Client: What is the target?

Consultant: It is the putative sporulation protein YqfC from Eubacteriales, or possibly one domain of it.

Client: The binder is a nanobody, and these are the sequences.

Target: MLVFNMIRENISDNLKLPKEILLGASVLHVTGQYEIYIENYKNIIEYTDTLIKLQGKTCKMYITGKNLHIEYFNNEDMKIKGRFKNIEFV

Starting nanobody: EVQLQASGGGFVQPGGSLRLSCAASGYTGSISVVGWFRQAPGKEREFVSAIAMRGVALTYYADSVKGRFTISRDNSKNTVYLQMNSLRAEDTATYYCAPLKEWNLRNFKPEDDYWGQGTQVTVSS

Folding the sequences together gives this model.
Amino acid sequence: MLVFNMIRENISDNLKLPKEILLGASVLHVTGQYEIYIENYKNIIEYTDTLIKLQGKTCKMYITGKNLHIEYFNNEDMKIKGRFKNIEFV
Amino acid sequence: EVQLQASGGGFVQPGGSLRLSCAASGYTGSISVVGWFRQAPGKEREFVSAIAMRGVALTYYADSVKGRFTISRDNSKNTVYLQMNSLRAEDTATYYCAPLKEWNLRNFKPEDDYWGQGTQVTVSS
């Protein structure tokens, strides 16, 4: 009851995208503050060590932090590493 | 069908410069990464540099050429360039450009189905 209120799973749910949005949305897999694996991106708009802007099908994704780099990408997926601060959907 | 054709090689003295071109013909809309590779006689083909073709032009260089070579692109001409400065004898090789399946900082690999002719670069006094 009181312990239930203090350890809600809301925080972990906030890091998960609903699978129902997969009808054209990107899927982000976030591991801590150091790795983001993105499925279904469309383009790279901007790339610096503090800001990465991506074009998705339904929105843009602005990722901020420090020491950011794209370790891997192909036509559909990418992996970003660094120390993340914010992920903004525009 | 897409073809990438390397050109611009030649004979140059050590310390000199050359600019290689990689021209694409045919349908190019699916190419996301282009890489330069080189092969000296008797050696395995090795990675030189890569550039992302869509969006921002991310670039990456093998350690042996970093600071001396610059990769660039002109998408209006479907062409990738490799500006080679401060050339050394060990840069002597046949240079190839090829489409890459993926951008991968741990291993840049060309697609298996594609190889165009290379362009010879000879650095000798």
């Amino acid at each position: 009851m009181l312990v239930f209120n203090m350890i809600r799973e809301n925080i972990s749910d906030n890091l998960k995208l609903p699978k129902e949005i997969l009808l054209g949305a990107s899927v982000l897999h976030v591991t801590g503050q150091y790795e983001i694996y993105i499925e279904n991106y469309k383009n790279i708009i901007e790339y610096t060590d503090t800001l990465i802007k991506l074009q998705g099908k339904t929105c843009k994704m602005y990722i901020t932090g420090k020491n950011l780099h794209i370790e891997y990408f192909n036509n559909e997926d990418m992996k970003i590493k660094g120390r993340f601060k914010n992920i903004e959907f525009v | 069908e897409v073809q990438l054709q390397a050109s611009g090689g030649g004979f140059v003295q050590p310390g000199g410069s050359l600019r290689l071109s990689c021209a694409a013909s045919g349908y190019t809309g699916s190419i996301s990464v282009v890489g330069w590779f080189r092969q000296a006689p008797g050696k395995e083909r090795e990675f030189v540099s890569a550039i992302a073709m869509r969006g921002v032009a991310l670039t990456y260089y093998a350690d042996s050429v970093k600071g001396r070579f610059t990769i660039s692109r002109d998408n209006s001409k479907n062409t990738v360039y490799l500006q080679m400065n401060s050339l050394r004898a060990e840069d002597t090789a046949t240079y190839y450009c090829a489409p890459l399946k993926e951008w991968n900082l741990r291993n840049f690999k060309p697609e298996d189905d594609y190889w165009g002719q290379g362009t010879q670069v000879t650095v000798s006094s």

Where is the site?

Consultant: It spans the target's strand residues Lys42 to Ile45, Tyr47 and Ile70 to Phe73, plus loop residues Asn74 and Asn75. The nanobody's Val56 in CDR2 pairs backbone to backbone with Ile44, while Trp103 and Leu105 in CDR3 do so with Phe73 and Glu71. Numbering is sequential along each chain, with no antibody scheme. All structures and binding effects here are computed, not measured.

Client: The starting design is the incumbent, and each mutant builds on the best so far. What about tryptophan in place of Ala52?

Consultant: Predicted binding is weaker. Ala52 in CDR2 rests against the target's Phe73, and with tryptophan no reliable complex emerges. The space beside that ring probably suits a methyl group better than a bulky indole.

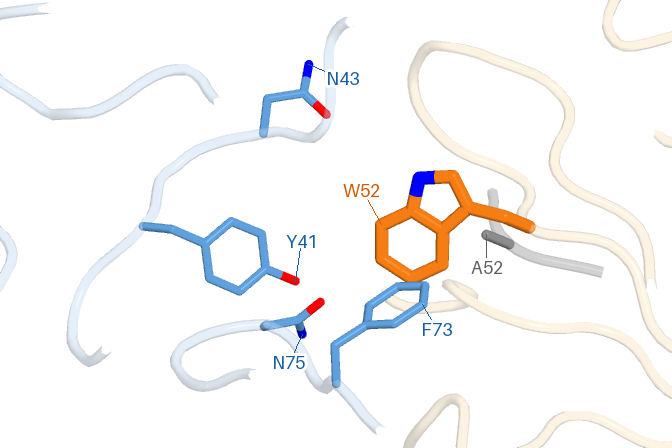
Tryptophan in place of Ala52 near the target's Phe73 and Asn75, with the old side chain gray, the new one orange and target residues blue. Dashes in these pictures mark polar contacts in a single prediction; only those that persist from model to model count as bonds in the text.

Client: And alanine in place of Ser32, with isoleucine in place of Leu105?

Consultant: This mutant is expected to be a stronger binder and becomes the incumbent. Position 32 in CDR1 only grazes the target's Asn75 either way. Isoleucine keeps leucine's backbone hydrogen bond and contact with the target's Glu71. These contacts don't explain the gain, and neither replacement can take sole credit.

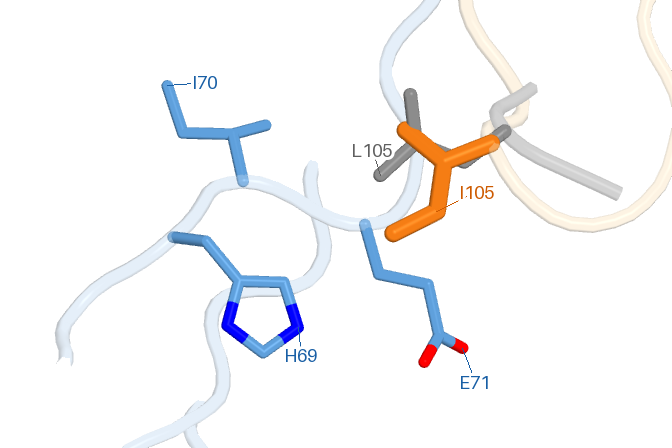
Isoleucine in place of Leu105, beside the target's His69, Ile70 and Glu71.

Client: How about alanine in place of Ser30 and glycine in place of Leu58?

Consultant: It is predicted to bind much more weakly, and its placement is uncertain. Ser30 in CDR1 hardly reaches the target's Asn75, whereas Leu58 in CDR2 sits against the target's Ile44, Tyr47 and Ile70. Glycine has no side chain to cover that hydrophobic patch, making it the likelier cause, though the two changes are not separated.

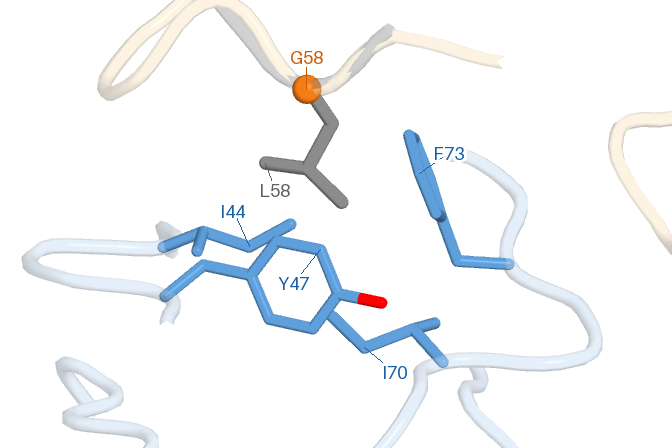
Glycine in place of Leu58, laid onto the earlier design's pose, with the target's Ile44, Tyr47, Ile70 and Phe73.

Client: What does arginine in place of Glu102 do?

Consultant: It gives a poorer predicted binder. Glu102 in CDR3 lies against the target's Tyr72 and Asn74 and hydrogen-bonds to Tyr72. Arginine touches both but loses the bond, which suggests this spot prefers a hydrogen-bond acceptor such as a carboxylate.

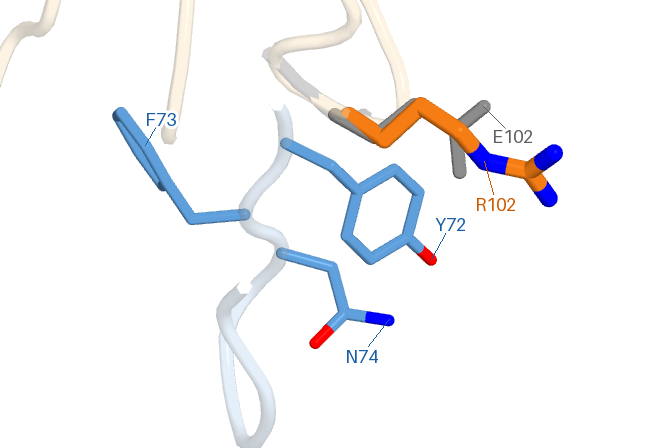
Arginine in place of Glu102, alongside the target's Tyr72, Phe73 and Asn74.

Client: And lysine in place of Val56?

Consultant: The mutant is expected to be a weaker binder. The backbone bond and contact with the target's Ile44 survive, but valine's contacts with Ile45 and Glu46 go, and lysine forms no salt bridge with Glu46. A compact, branched side chain seems to fit this strand better than a long, charged one.

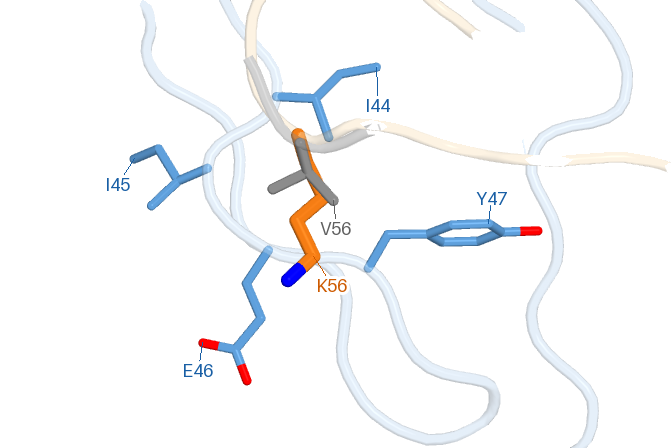
Lysine in place of Val56, along the target's Ile44 to Tyr47.

Client: What about arginine in place of Asn104?

Consultant: Predicted binding is much stronger, and this is the new incumbent. Asparagine at this CDR3 position simply leans on the target's Tyr72. Arginine keeps that contact and adds a salt bridge to Glu71, so its length and positive charge are the probable source of the gain.

The rest of the interface shifts too. The binder's Ala32 now meets Asn74, Leu58 trades Ile44 and Ile70 for Phe73, and Glu102 loses its hydrogen bond to Tyr72.

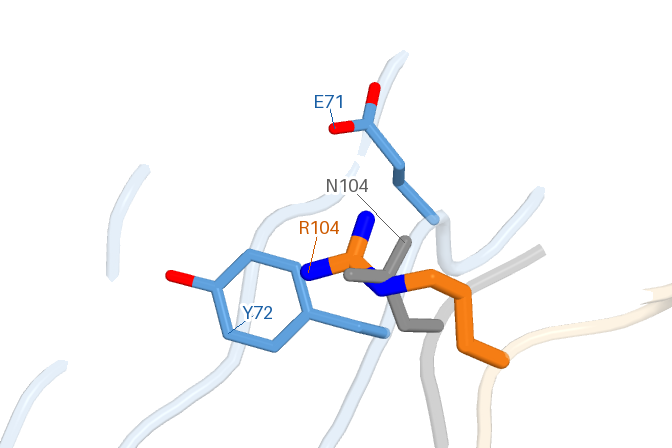
Arginine in place of Asn104, with the target's Glu71 and Tyr72.

Client: How do glycine in place of Ser30 and phenylalanine in place of Leu58 fare?

Consultant: Together they make a far poorer predicted binder. Position 30 keeps the backbone hydrogen bond it now makes to the target's Asn75. Phenylalanine adds the target's Ile44 to leucine's contacts with Tyr47 and Phe73, but the salt bridge from the binder's Arg104 disappears. The larger ring may nudge the nanobody out of position, although glycine could also contribute.

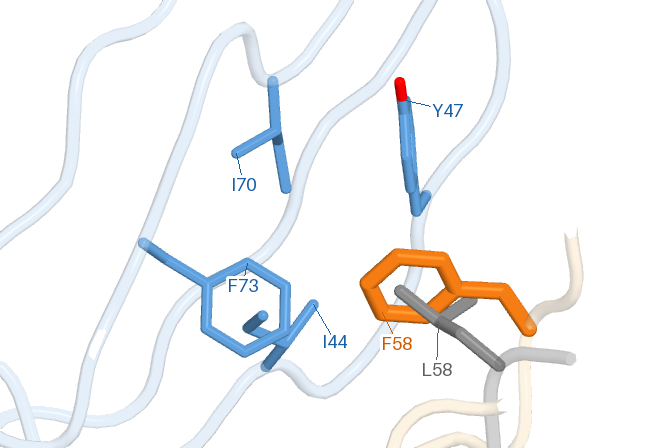
Phenylalanine in place of Leu58, among the target's Ile44, Tyr47, Ile70 and Phe73.

Client: What about arginine in place of Glu102 on this incumbent?

Consultant: It is predicted to bind far more weakly. Glutamate lies against the target's Tyr72 and Asn74, while the mutant has no dependable docking position. Since the Tyr72 hydrogen bond is already absent, losing it cannot be the reason. Another positive charge close to the binder's Arg104 may be unfavorable.

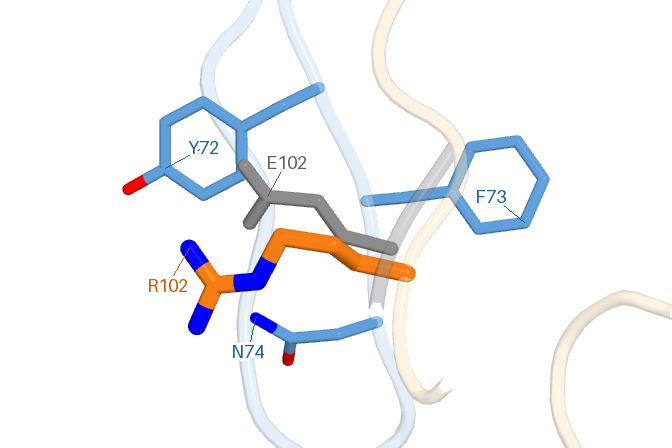
Arginine in place of Glu102, laid onto the earlier design's pose, near the target's Tyr72 to Asn74.

Client: And asparagine in place of Gly55, with aspartate in place of Glu102?

Consultant: Predicted binding is much weaker. Gly55 in CDR2 just brushes the target's Asn43 and Ile44, whereas asparagine sits against Asn43 and hydrogen-bonds to it. Yet the neighboring Val56 loses its backbone bond to Ile44, and Arg104 loses its salt bridge. The shorter aspartate keeps Asn74 but no longer reaches Tyr72. The new bonds apparently fail to offset these losses, and either replacement could be responsible.

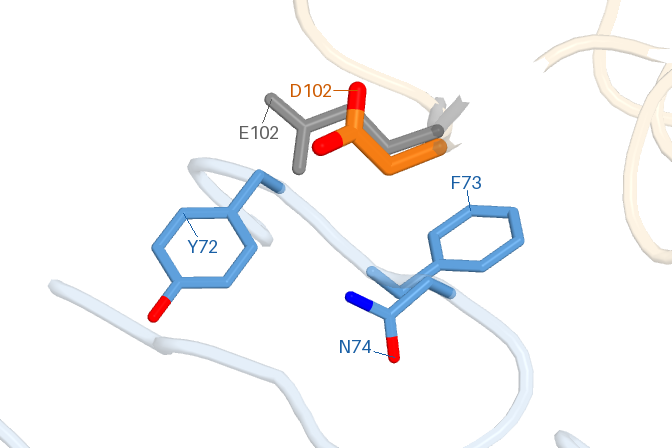
Aspartate in place of Glu102, next to the target's Tyr72, Phe73 and Asn74.

Client: What about phenylalanine in place of Leu58 alone?

Consultant: That is expected to be a much weaker binder. Leucine nestles against the target's Tyr47 and Phe73, and with phenylalanine the complex cannot be modelled convincingly. The replacement therefore hurts without any change at position 30, perhaps because a rigid ring fits poorly there.

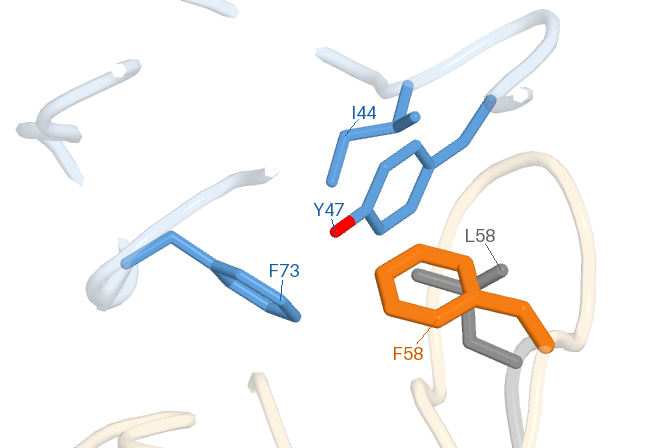
Phenylalanine in place of Leu58, with the target's Ile44, Tyr47 and Phe73.

Client: How about asparagine in place of Ser30 and proline in place of Ile105?

Consultant: This mutant is predicted to bind more tightly and takes over as incumbent. Asparagine retains the backbone bond to the target's Asn75. Ile105 by now has no consistent contact, and proline only skims the target's Ile70 and Glu71. Elsewhere, the binder's Glu102 gains a hydrogen bond to Asn74, while Ala32 eases away from that residue. Proline may stiffen CDR3 in a useful shape, but the gain belongs to the pair.

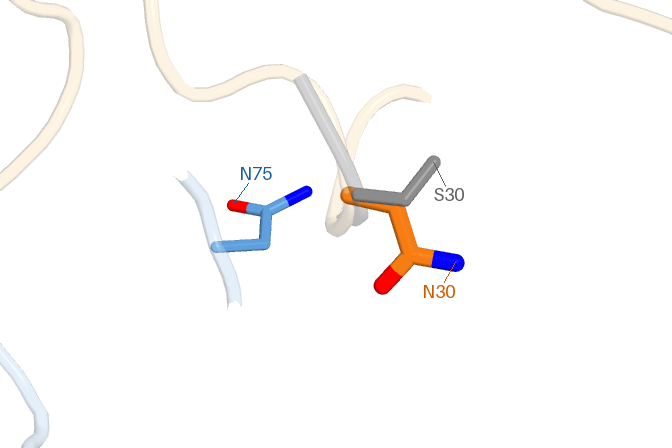
Asparagine in place of Ser30, near the target's Asn75.

Client: What happens with leucine in place of Arg104?

Consultant: Predicted binding is far weaker, with no trustworthy arrangement of the two proteins. Arginine both lies against the target's Tyr72 and pairs with Glu71. Leucine could in principle cover a ring, but has no charge to offer the glutamate, so hydrophobicity alone seems insufficient.

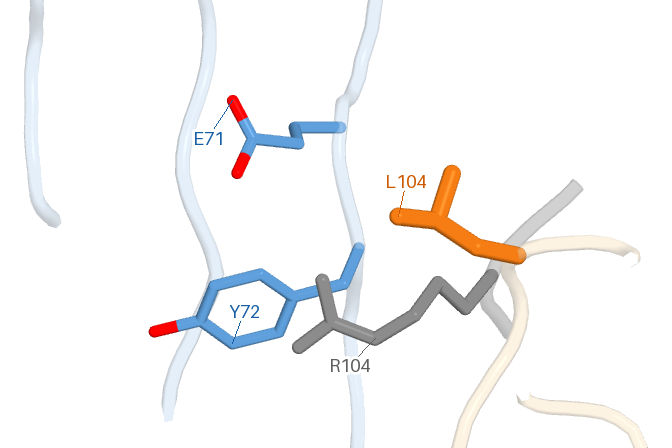
Leucine in place of Arg104, laid onto the earlier design's pose, with the target's Glu71 and Tyr72.

Client: And phenylalanine in place of Leu58 on the present incumbent?

Consultant: Again it is a much poorer predicted binder. The ring keeps the target's Tyr47 and Phe73 and adds Ile44, while the binder's Val56 loses its own close contact with Ile44. Ala32 regains Asn74, to no net benefit. Phenylalanine may be crowding its neighbor, so touching more target residues need not mean a better fit.

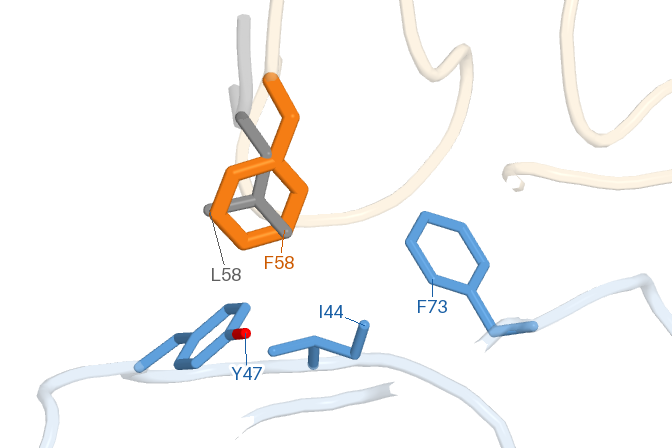
Phenylalanine in place of Leu58, beside the target's Ile44, Tyr47 and Phe73.

Client: What about serine in place of Asn30 and serine in place of Arg104?

Consultant: The mutant is predicted to bind more weakly. Position 30 holds its backbone bond to the target's Asn75, but Ser104 scarcely reaches Glu71 or Tyr72. Losing arginine's salt bridge and ring contact is the likelier explanation, though position 30 may play a part.

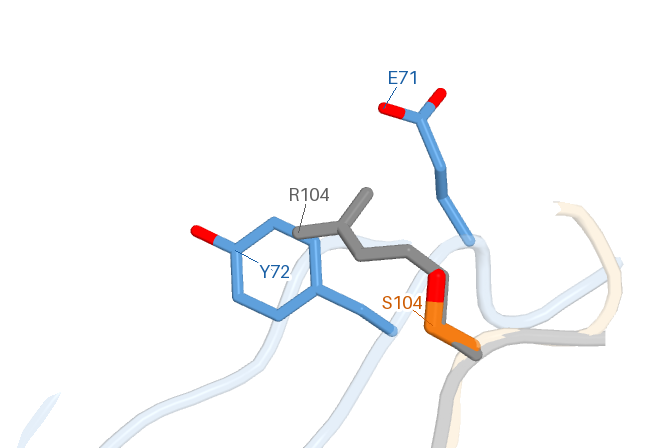
Serine in place of Arg104, facing the target's Glu71 and Tyr72.

Client: And serine in place of Glu102, with asparagine in place of Arg104?

Consultant: Expect a much weaker binder. Serine still touches the target's Asn74 but gives up the hydrogen bond to it and the contact with Tyr72. Asparagine stays against Tyr72 without the Glu71 salt bridge. A new bond from the binder's Arg54 to the backbone of the target's Lys42 apparently cannot make up for shortening both side chains.

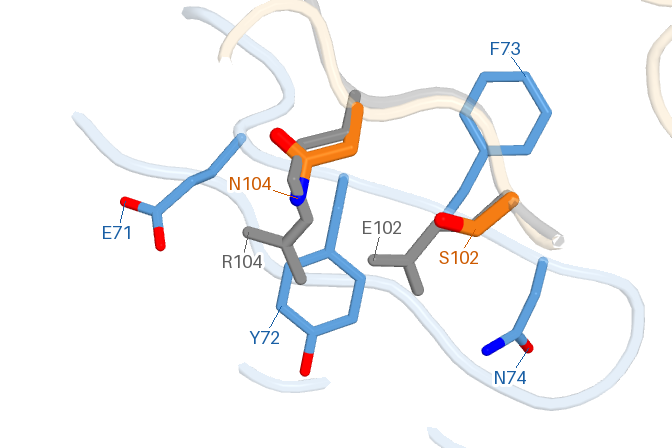
Serine in place of Glu102 and asparagine in place of Arg104, along the target's Glu71 to Asn74.

Client: How about serine in place of Arg104 and leucine in place of Pro105?

Consultant: Predicted binding is much weaker. Serine again loses the salt bridge and most of the contact with the target's Tyr72. Leucine, which has the backbone NH that proline lacks, restores the backbone bond and close contact with Glu71, and the binder's Arg106 forms a salt bridge to that glutamate. Engaging Glu71 from these positions seems a poor substitute for Arg104, though losing proline may also cost something.

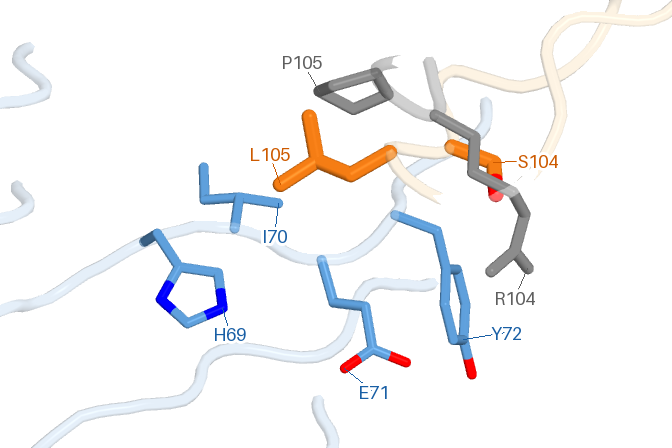
Serine in place of Arg104 and leucine in place of Pro105, beside the target's His69 to Tyr72.

Client: What about phenylalanine in place of Gly55 and valine in place of Leu58?

Consultant: This is a far poorer predicted binder. Phenylalanine rests on the target's Asn43, which glycine only brushes. The shorter valine keeps Tyr47 but falls short of Phe73, and the binder's Glu102 slips off Tyr72. Either added bulk at 55 or reduced reach at 58 could account for the result.

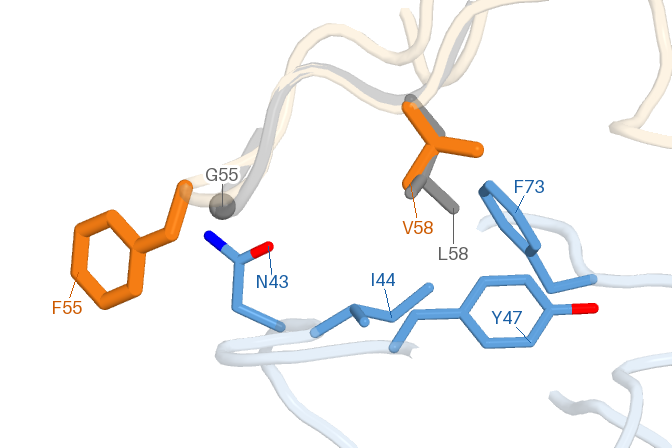
Phenylalanine in place of Gly55 and valine in place of Leu58, with the target's Asn43, Ile44, Tyr47 and Phe73.

Client: And glutamine in place of Ala32, with tyrosine in place of Trp103?

Consultant: It is expected to be a weaker binder. Where alanine makes only glancing contact, glutamine lies against the target's Phe73, Asn74 and Asn75, hydrogen-bonding to Asn75 and the backbone of Asn74. Tyrosine preserves tryptophan's backbone bond and contact with Phe73, while the binder's Val56 loses Ile45. The contacts don't clearly explain the decline, though the smaller ring may cover Phe73 less well.

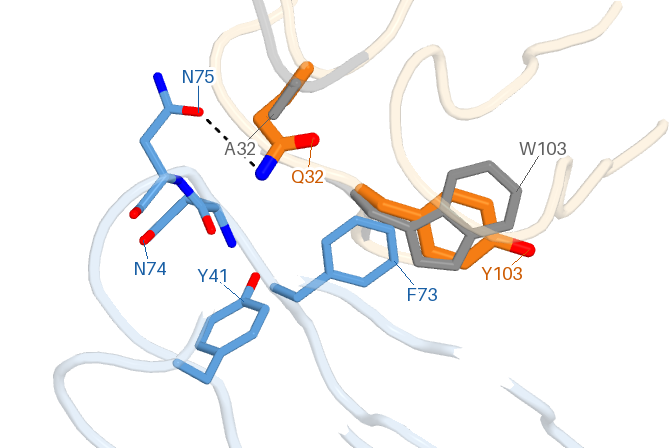
Glutamine in place of Ala32 and tyrosine in place of Trp103, near the target's Tyr41, Phe73, Asn74 and Asn75.

Client: Which design comes out best overall?

Consultant: The incumbent carrying Asn30, Ala32, Arg104 and Pro105. It is predicted to bind much more tightly than the starting nanobody, and its interface is modelled with confidence.

Final nanobody: EVQLQASGGGFVQPGGSLRLSCAASGYTGNIAVVGWFRQAPGKEREFVSAIAMRGVALTYYADSVKGRFTISRDNSKNTVYLQMNSLRAEDTATYYCAPLKEWRPRNFKPEDDYWGQGTQVTVSS

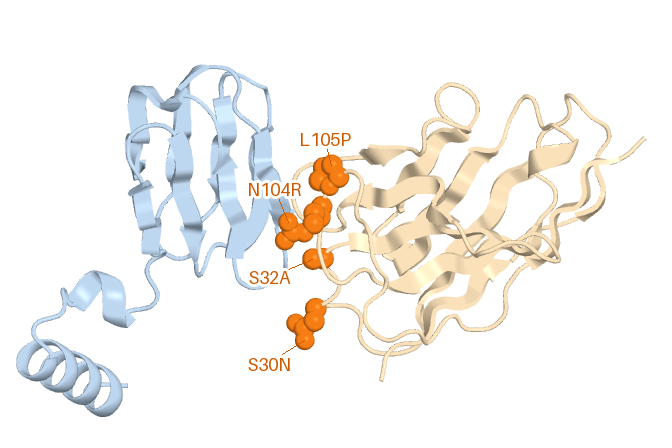
The whole final complex, with the target pale blue, the binder pale orange and side chains that differ from the start as orange spheres.

Client: So what does this target want from a binder?

Consultant: The predictions favor arginine at binder position 104, long and positive enough to lie against the target's Tyr72 and pair with Glu71. Beside it they favor glutamate at 102, reaching Tyr72 and Asn74.

The target's Phe73 is surrounded by the binder's Val33, a small Ala52, an aromatic Trp103 and Leu58, whose medium-sized aliphatic side chain also covers Tyr47. Val56 supplies a compact hydrophobic side chain for Ile44 and Ile45. Backbone bonds from Val56 to Ile44 and Trp103 to Phe73 hold the strands, while Asn30 and Arg54 hydrogen-bond to Asn75. The support for Asn30, Ala32 and Pro105, and for keeping Gly55 and Trp103, comes only from paired replacements.

The predictions argue against tryptophan at 52, lysine at 56, phenylalanine at 58, arginine at 102 and shorter, uncharged side chains at 104. Shrinking Leu58 also looks risky, as does adding contacts that disturb the backbone pairing or the Arg104 salt bridge.